# Nanobody mutations at a strand and loop surface of ThiS

This site on ThiS, a sulfur carrier protein from Dermatophilaceae, posed a mixed chemical problem. Small nonpolar side chains lay beside acidic residues, arginines and glycine-rich loops, and covering such a surface means stripping water from polar groups as well as greasy ones. All structures and binding effects described here were inferred by computation, and none was measured.

Target sequence: MPDPAHDHHLHAAPDEAPVDADPVGAVRVHVNDEPRTVATGTTCRDLVADLTGRAIGDDGRPLEGPGLGSALAVDGEVVPRGAWALTPLTDGARLEFVTAVQGG

Starting nanobody: QVQLVESGGGLVQAGGSLRLSCAASGRPISIFIMAWFRQAPGKEREFVAAVNEDGETRYADSVKGRFTISRDNAKNTVFLQMNSLKPEDTAVYYCAAFPPDGYDSDPDYDVYWGQGTQVTVSS

Predicted structure:
């Protein structure tokens, strides 16, 4: 018996739980312990460019201005600058990014 | 080339403290981002703390308020003061040095590692 307090019909289950506010084709990562949602296919290079406000080339170096002192680890493993453009972010990845404060 | 040697690990009871040192040689660390990572048996290596060349620090959430990274450029040494240790802090701790952009002509070589020092926290 159990029952009608059980408003199953009033709360017909959605096709997928609507708890996911992110667009289809997005991944969720943590950058320095802060959650961030990015489109599927976003690379480490793209993320670093967004975090620093610098245009970053495929070799991981700024396209203009002084060199960027940076360290990036994904799930505890360092990703060297030369691999940033070739390393897509995966769902649930945890990134630690350290850079010079003054834009060094 | 820079060489990194960690020391100061050991066995300590929960709630205790240890101070790790990372002595660098070959090059001054003043231009490097310096960091500590750790790896527990059967787990992937994880970030612990970092300090950039300007002295700004960053910590993993699991260690904030308990661990302090510092650098002494005159001694070419980086420290990790670990307080209020927990059994979950048991790991091999690794010092890492990240050179500035352009330090090495090959962008695939942008981190130097120490050999690690064991920290064991008993309950």
């Amino acid at each position: 018996m159990p029952d009608p307090a059980h408003d199953h019909h009033l709360h017909a289950a959605p096709d997928e739980a609507p708890v996911d506010a992110d667009p289809v084709g997005a991944v969720r990562v943590h950058v320095n312990d802060e959650p961030r949602t990015v489109a599927t296919g976003t690379t480490c290079r793209d993320l670093v460019a967004d975090l620093t406000g610098r245009a970053i080339g495929d070799d991981g170096r700024p396209l203009e201005g002084p060199g960027l002192g940076s360290a990036l680890a994904v799930d505890g493993e360092v990703v060297p600058r030369g691999a940033w453009a070739l390393t897509p972010l995966t769902d649930g990845a945890r990134l630690e990014f350290v850079t010079a404060v003054q834009g060094g | 080339q820079v060489q990194l040697v960690e020391s100061g690990g050991g066995l300590v009871q929960a709630g205790g403290s240890l101070r790790l040192s990372c002595a660098a040689s070959g090059r001054p660390i003043s231009i490097f981002i310096m960091a500590w990572f750790r790896q527990a048996p059967g787990k992937e290596r994880e970030f612990v703390a970092a300090v950039n060349e300007d002295g700004e620090t960053r910590y993993a959430d699991s260690v904030k308020g308990r661990f302090t990274i510092s650098r002494d450029n005159a001694k070419n040494t980086v420290f990790l003061q670990m307080n209020s240790l927990k059994p979950e802090d048991t790991a091999v701790y690794y010092c890492a040095a990240f050179p500035p952009d352009g330090y090495d002509s090959d962008p695939d070589y942008d981190v130097y590692w120490g050999q690690g020092t064991q920290v064991t926290v008993s309950s």

Numbering is sequential along each chain and follows no antibody scheme. Each trial mutated the working design, meaning the best nanobody so far, and was compared with it.

## Trial 1: G102L

G102L, in CDR3, underperformed the starting design in silico. Binder G102 had no persistent contact, and the leucine variant could not be placed reliably on ThiS, so the contacts offered no explanation.

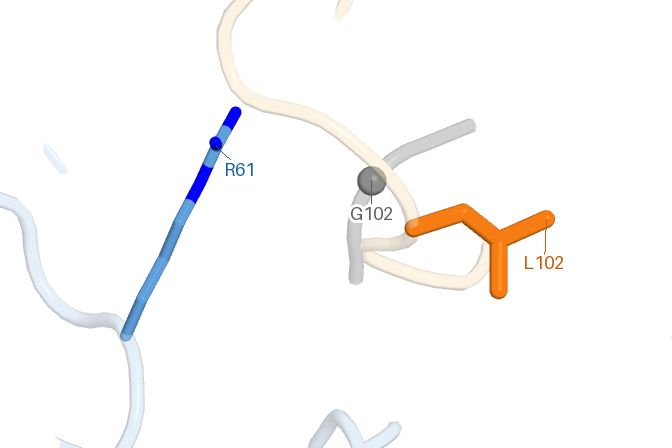
G102L near target R61, with the variant laid onto the earlier pose, the old residue gray, the new one orange and the target blue. In every panel, a dashed line is a polar contact in that particular model; the text counts only contacts that most of the models share.

## Trial 2: N52T and D110G

Pairing N52T in CDR2 with D110G in CDR3 was expected to reduce affinity. Binder N52 had hydrogen-bonded to the backbone of target T99, while binder D110 held target R81 by a salt bridge and a bond to its backbone. The variant had no dependable binding geometry, and either mutation could have been responsible.

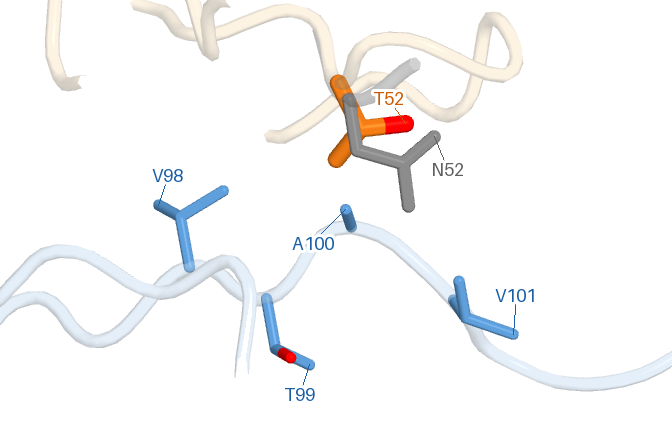
N52T beside target V98, T99, A100 and V101.

## Trial 3: N52K

On its own, N52K underperformed in silico. The complex became uncertain, but lysine's longer, charged side chain was probably a poor substitute for the compact amide that had bonded to the backbone of target T99.

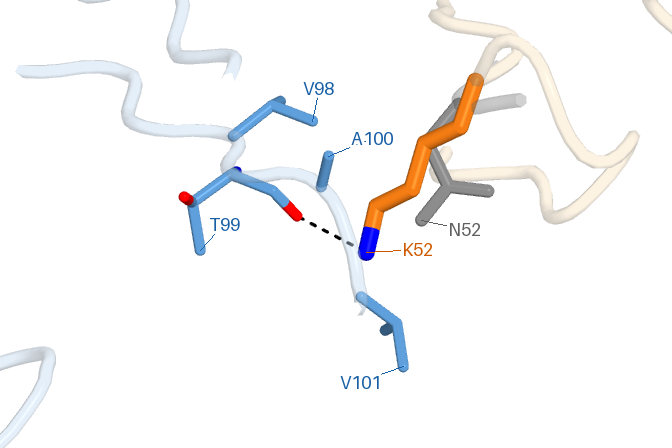
N52K with target residues V98 through V101.

## Trial 4: E53D and G102L

E53D in CDR2, together with G102L, was expected to enhance affinity, and the pair entered the working design. Binder E53 had only grazed target A100. The shorter aspartate lay against target A100, V101 and Q102 and hydrogen-bonded to the backbones of the latter two. Binder L102 reached target G104, and binder D54 met target V101.

Since G102L alone had lost, E53D evidently made the difference, perhaps by placing its carboxylate at a better distance from the target backbone. Whether leucine helped in this pairing remained unknown.

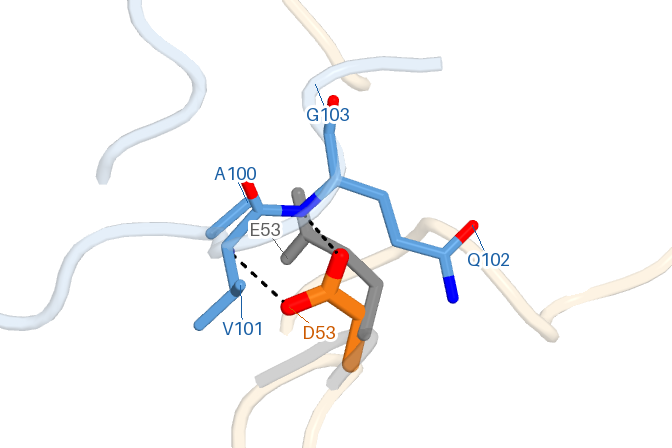
E53D beside target A100, V101, Q102 and G103.

## Trial 5: D101Q and P107L

The CDR3 mutations D101Q and P107L underperformed badly in silico. Binder D101 had formed a salt bridge with target R81 and bonded to the backbone of target L68, while binder P107 shared a backbone hydrogen bond with target G82. No reliable complex emerged. Losing the charge, the proline's rigidity or both may have unsettled the loop.

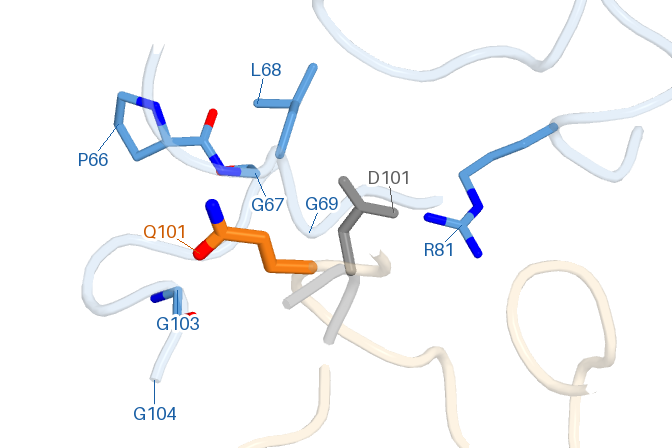
D101Q laid onto the earlier pose, near target G67, L68, G69 and R81.

## Trial 6: I31Y and N52S

Affinity was expected to fall with I31Y in CDR1 and N52S in CDR2. The tyrosine lost isoleucine's marginal contact with target A100 and Q102. Serine touched target A100 but lacked asparagine's bond to target T99, and neighboring binder D53 lost its bond to target V101. Serine may have been too short, although its effect was not isolated.

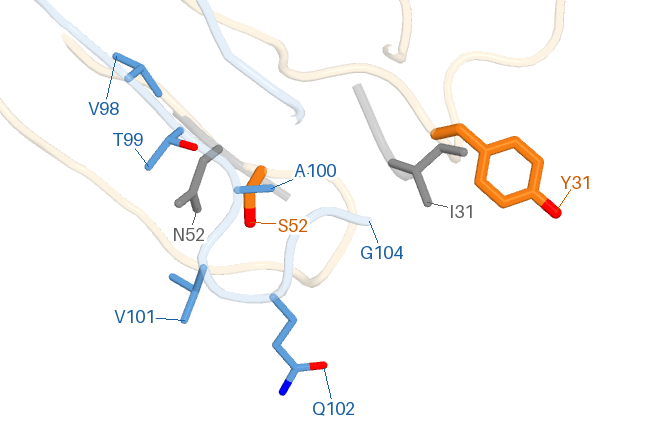
N52S and I31Y with target residues V98 through Q102.

## Trial 7: I33M and P100D

I33M in CDR1 and P100D in CDR3 were expected to reduce affinity sharply. Binder I33 had nestled among target S70, A71, V98, T99 and A100, whereas binder P100 only brushed target G69. The variant's placement was unresolved. A flexible methionine might have fitted that patch poorly, or the new charge might have been costly to bury.

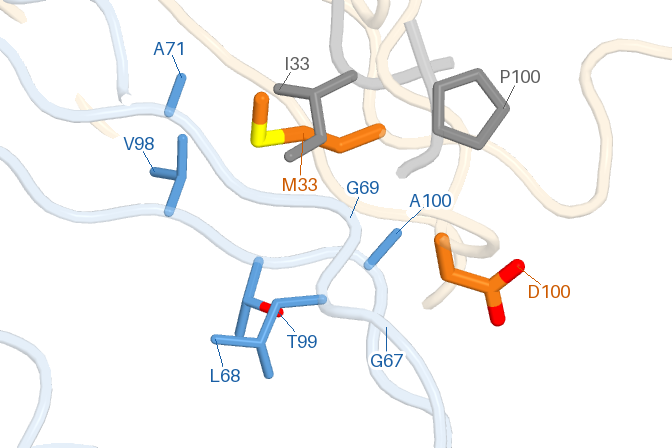
I33M and P100D near target G69, A71, V98, T99 and A100.

## Trial 8: D54G, R58Y, P100I and Y103D

A variant with D54G and R58Y in CDR2 and P100I and Y103D in CDR3 outperformed the working design in silico and replaced it. Binder Y58 kept arginine's contacts with target N32 and V98 but gave up its hydrogen bond to N32 and its salt bridges with target D33 and E96. Binder I100 gained a nonpolar contact with target A100, and binder D103 formed a salt bridge with target R61, where tyrosine had found no partner. Binder G54 retained little of the contact with target V101.

The gains plausibly outweighed the losses, but no single mutation could be credited.

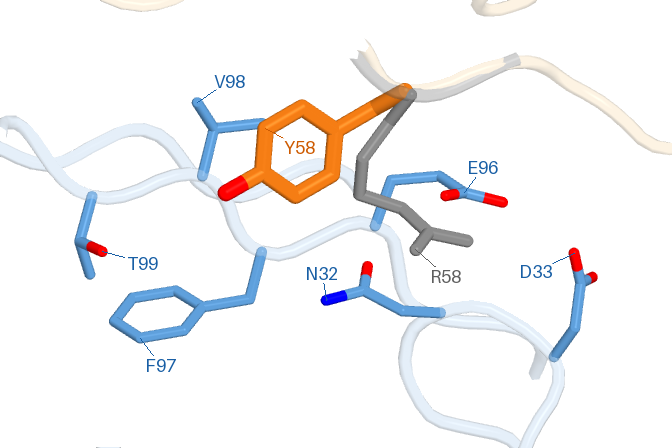
R58Y with target N32, D33, E96 and V98.

## Trial 9: I33V, F98L, D101E and D110S

Combining I33V in CDR1 with F98L, D101E and D110S in CDR3 underperformed by a wide margin in silico. Binder I33 had covered target V98 and its neighbors, binder F98 had rested on target A71 and V78, and binder D110 had paired with target R81. Binder D101 by then had no lasting contact. The variant gave no trustworthy complex, leaving the smaller nonpolar side chains and the lost charge as possible causes.

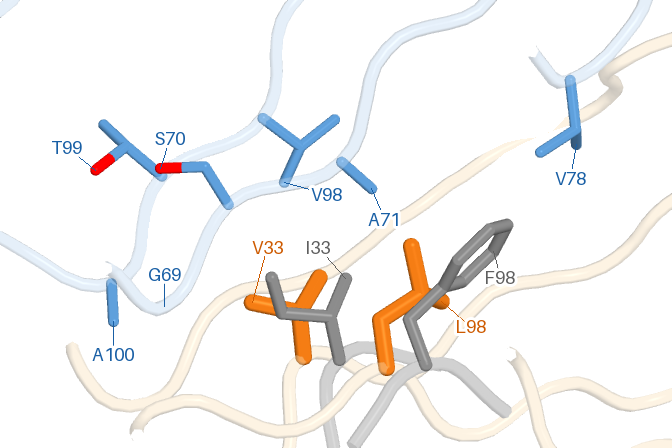
I33V and F98L near target S70, A71, V78 and V98.

## Trial 10: D104Y and P107S

D104Y and P107S, both in CDR3, were expected to reduce affinity. Neither position held a stable target contact in this working design or in the variant, so direct contacts did not explain the result.

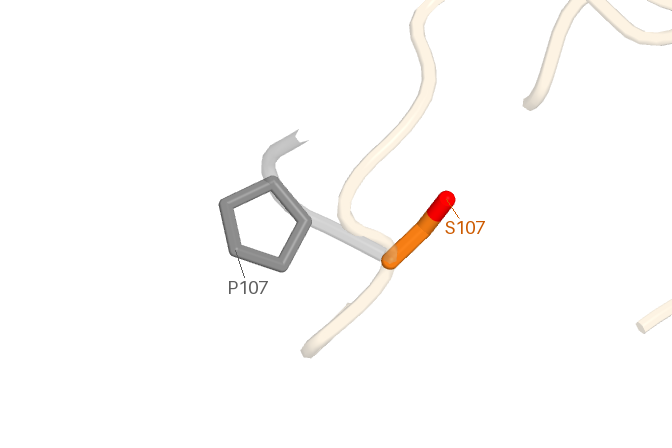
P107S, with the old binder laid onto the new pose and no target residue close enough to draw.

## Trial 11: Y109E

The CDR3 mutation Y109E outperformed the working design in silico and was carried forward. Neither tyrosine nor glutamate engaged the target steadily, but nearby contacts changed. The backbones of binder L102 and S105 gained hydrogen bonds to target R81, and binder P107 met target D59, while binder D110 lost its salt bridge to target R81. The benefit was probably indirect, arising from a different loop shape.

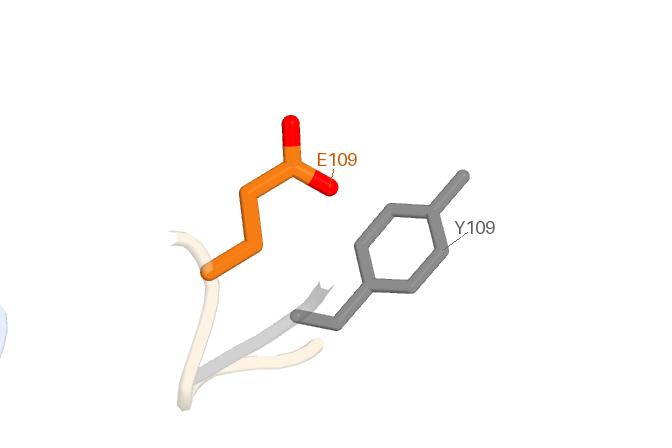
Y109E, with no target residue near enough to show.

## Trial 12: P107S

Made alone, P107S underperformed in silico. The proline now lay against target D59 and R81, with backbone hydrogen bonds to target R81 and G82. Serine kept none of this, and the backbone bonds from binder I100 to target G69 and from binder L102 to target R81 also disappeared. Proline restricts backbone rotation, so it may have been organizing much of CDR3.

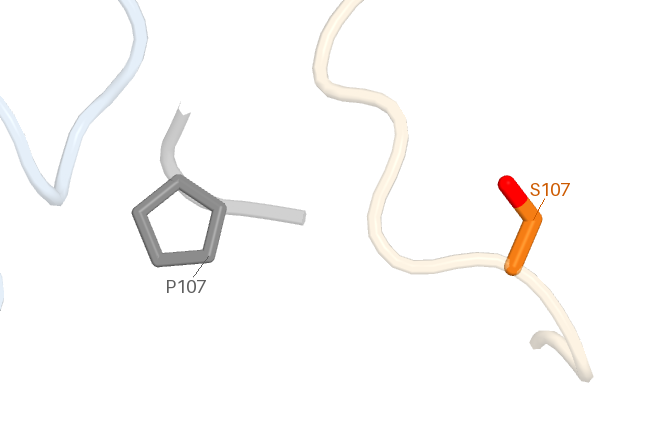
P107S, with the earlier binder placed on the new pose and no target residue in drawing range.

## Trial 13: L102W

L102W in CDR3 was expected to reduce affinity. Leucine had fitted against target R61, G67, L68, G69 and R81. Tryptophan reached further, to target G60, P62 and W84, and bonded to the backbone of target L68. However, this position's backbone bond to target R81 was lost, as was the bond from binder I100 to target G69. The bulky ring seemingly gained coverage at the expense of backbone alignment.

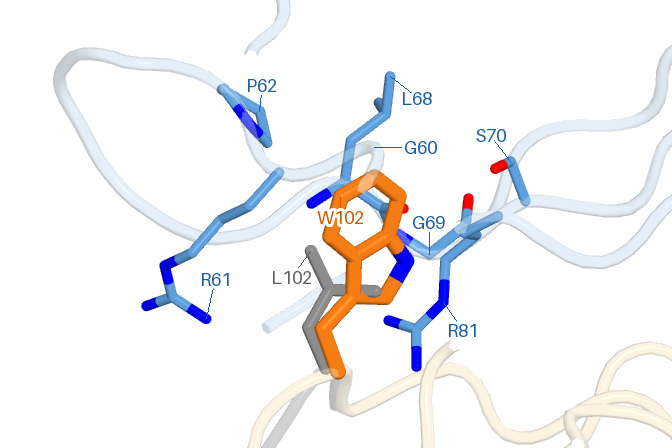
L102W among target G60, R61, P62, L68, G69 and R81.

## Trial 14: Y59W, F98Y, I100L and D108E

Y59W in CDR2 with F98Y, I100L and D108E in CDR3 was expected to reduce affinity greatly. Binder Y98 kept phenylalanine's contacts and added hydrogen bonds to target S70 and R81. Yet binder L100 lacked isoleucine's backbone bond to target G69, binder I33 left target T99 and A100, and binder F47 lost its backbone bond to target G76. Binder positions 59 and 108 remained peripheral. The new bonds apparently could not offset a poorer overall fit, and the cause was not isolated.

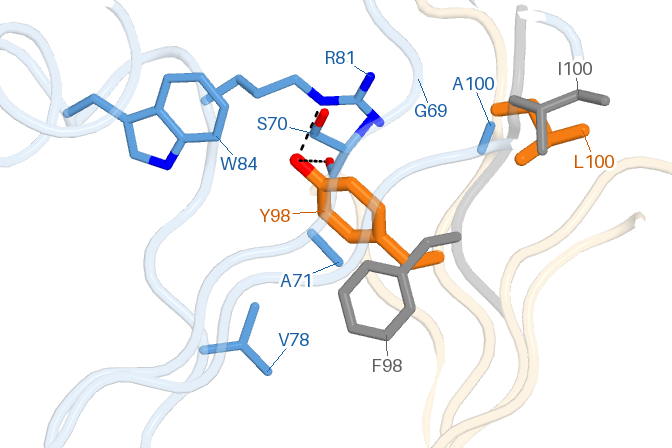
F98Y and I100L with target G69, S70, A71, V78, R81 and A100.

## Trial 15: D104Y and P107S

D104Y and P107S, now made in the design carrying E109, underperformed in silico. Binder position 104 still had no steady partner, while serine lost proline's contacts with target D59, R81 and G82. Binder L102 and S105 also lost their backbone bonds to target R81. Trial 12 suggested that P107S was enough to account for a loss.

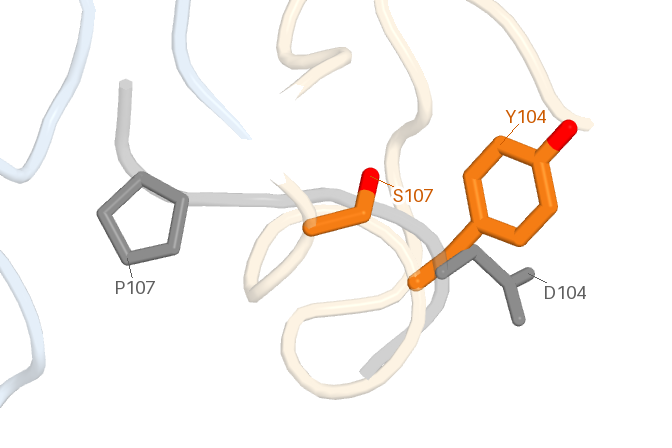
P107S and D104Y, with the old binder laid onto the new pose and no target residue close enough to appear.

## Trial 16: D110P

With D110P in CDR3, affinity was expected to drop steeply. Aspartate had touched target P80 and hydrogen-bonded to the backbone of target R81, and proline did neither. Backbone bonds to target G69 and G76 were lost too. Binder D101 gained a salt bridge with target R81, which suggested that charge pairing alone could not replace the lost geometry.

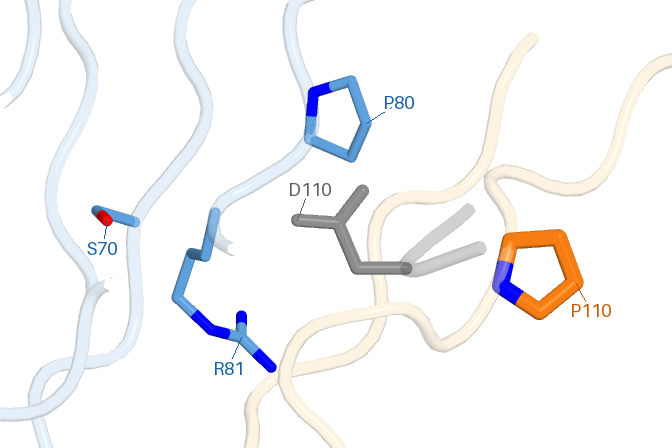
D110P near target S70, P80 and R81.

## Trial 17: D104Y and V111A

The CDR3 pair D104Y and V111A was expected to enhance affinity, and both joined the working design. Neither position contacted the target consistently before or after. Elsewhere, binder E46 met target G76, and the backbone of binder L102 bonded to target R61. An indirect adjustment of the loop seemed likely, but it could not be assigned to either mutation.

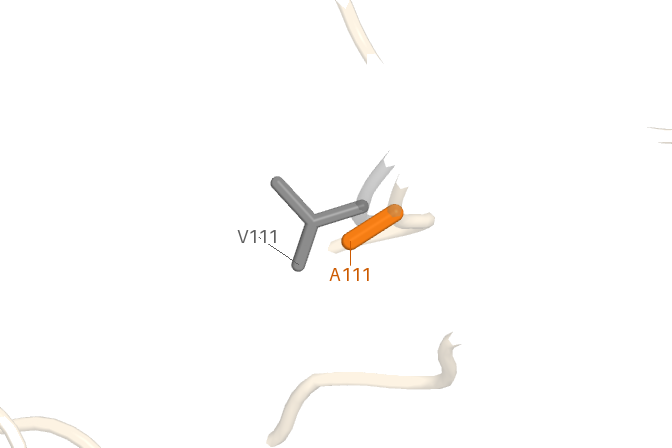
V111A, with no target residue close enough to draw.

## Trial 18: P107I

P107I underperformed heavily in silico. Isoleucine retained none of proline's contacts with target D59, R81 and G82, and binder L102 came away from target G67, L68 and G69. Both polar and nonpolar replacements had now lost, pointing to proline's ring and backbone constraint as the useful features.

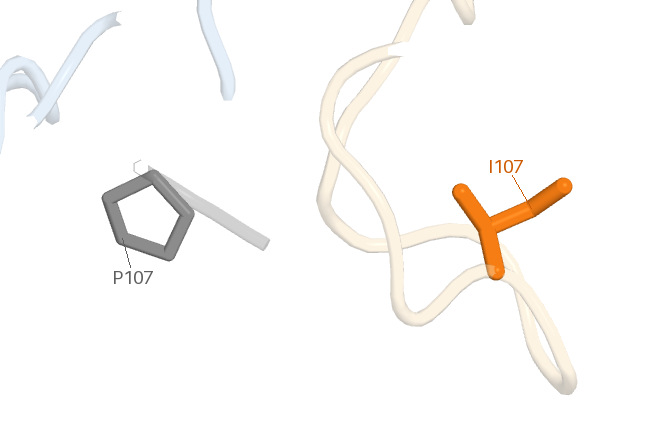
P107I, with the previous binder set on the new pose and no target residue near enough to show.

## Trial 19: I33V

I33V alone, in CDR1, was expected to reduce affinity substantially. Valine still met target V98 and A100 but no longer reached target S70 and T99. Because both side chains are branched and nonpolar, isoleucine's extra carbon probably mattered for filling this space.

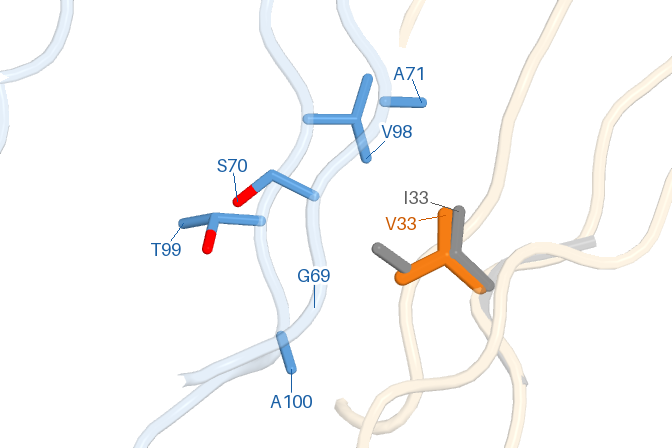
I33V beside target S70, A71, V98, T99 and A100.

## The resulting nanobody

The best design came from trial 17 and far outperformed the start in silico, with a confidently predicted interface. It carried E53D, D54G, R58Y, P100I, G102L, Y103D, D104Y, Y109E and V111A.

Final sequence: QVQLVESGGGLVQAGGSLRLSCAASGRPISIFIMAWFRQAPGKEREFVAAVNDGGETYYADSVKGRFTISRDNAKNTVFLQMNSLKPEDTAVYYCAAFPIDLDYSDPDEDAYWGQGTQVTVSS

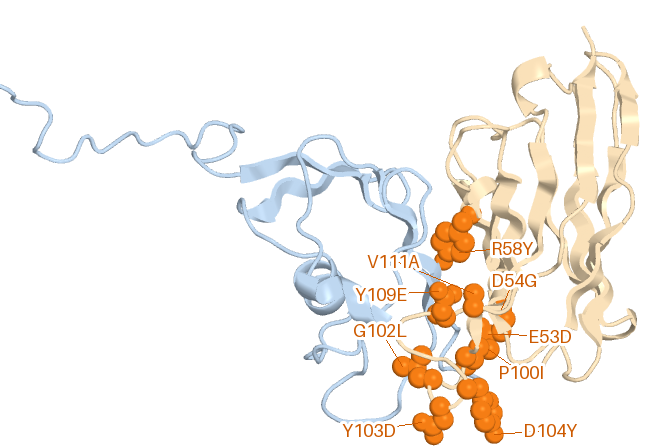
The final complex, with the target pale blue, the binder pale orange and side chains that differ from the start as orange spheres.

## What the predictions favored

Over the target's strands, the predictions favored closely fitted nonpolar side chains. Isoleucine at binder position 33, against target S70 and V98 through A100, had the clearest support. Binder F37, F98 and W113 covered target V78, binder Y58 lay on target V98, and binder F47 bonded to the backbone of target G76, though none of these aromatic residues was tested alone.

Short polar side chains suited the target's exposed backbone, with binder N52, D53 and D110 bonding to target T99, V101 and R81, respectively. In CDR3, the preferred arrangement had proline at 107, leucine at 102 and the backbone of I100 paired with target G69. Binder D103 supplied an acid opposite target R61, and binder E109 appeared to help without a steady contact of its own.

The predictions argued against shortening binder I33, replacing N52 or P107, enlarging L102 to tryptophan or putting proline at 110. Variants that added side-chain contacts while losing backbone hydrogen bonds around target G69 and R81 fared worse, so preserving that backbone fit appeared to matter more than extending the contact surface.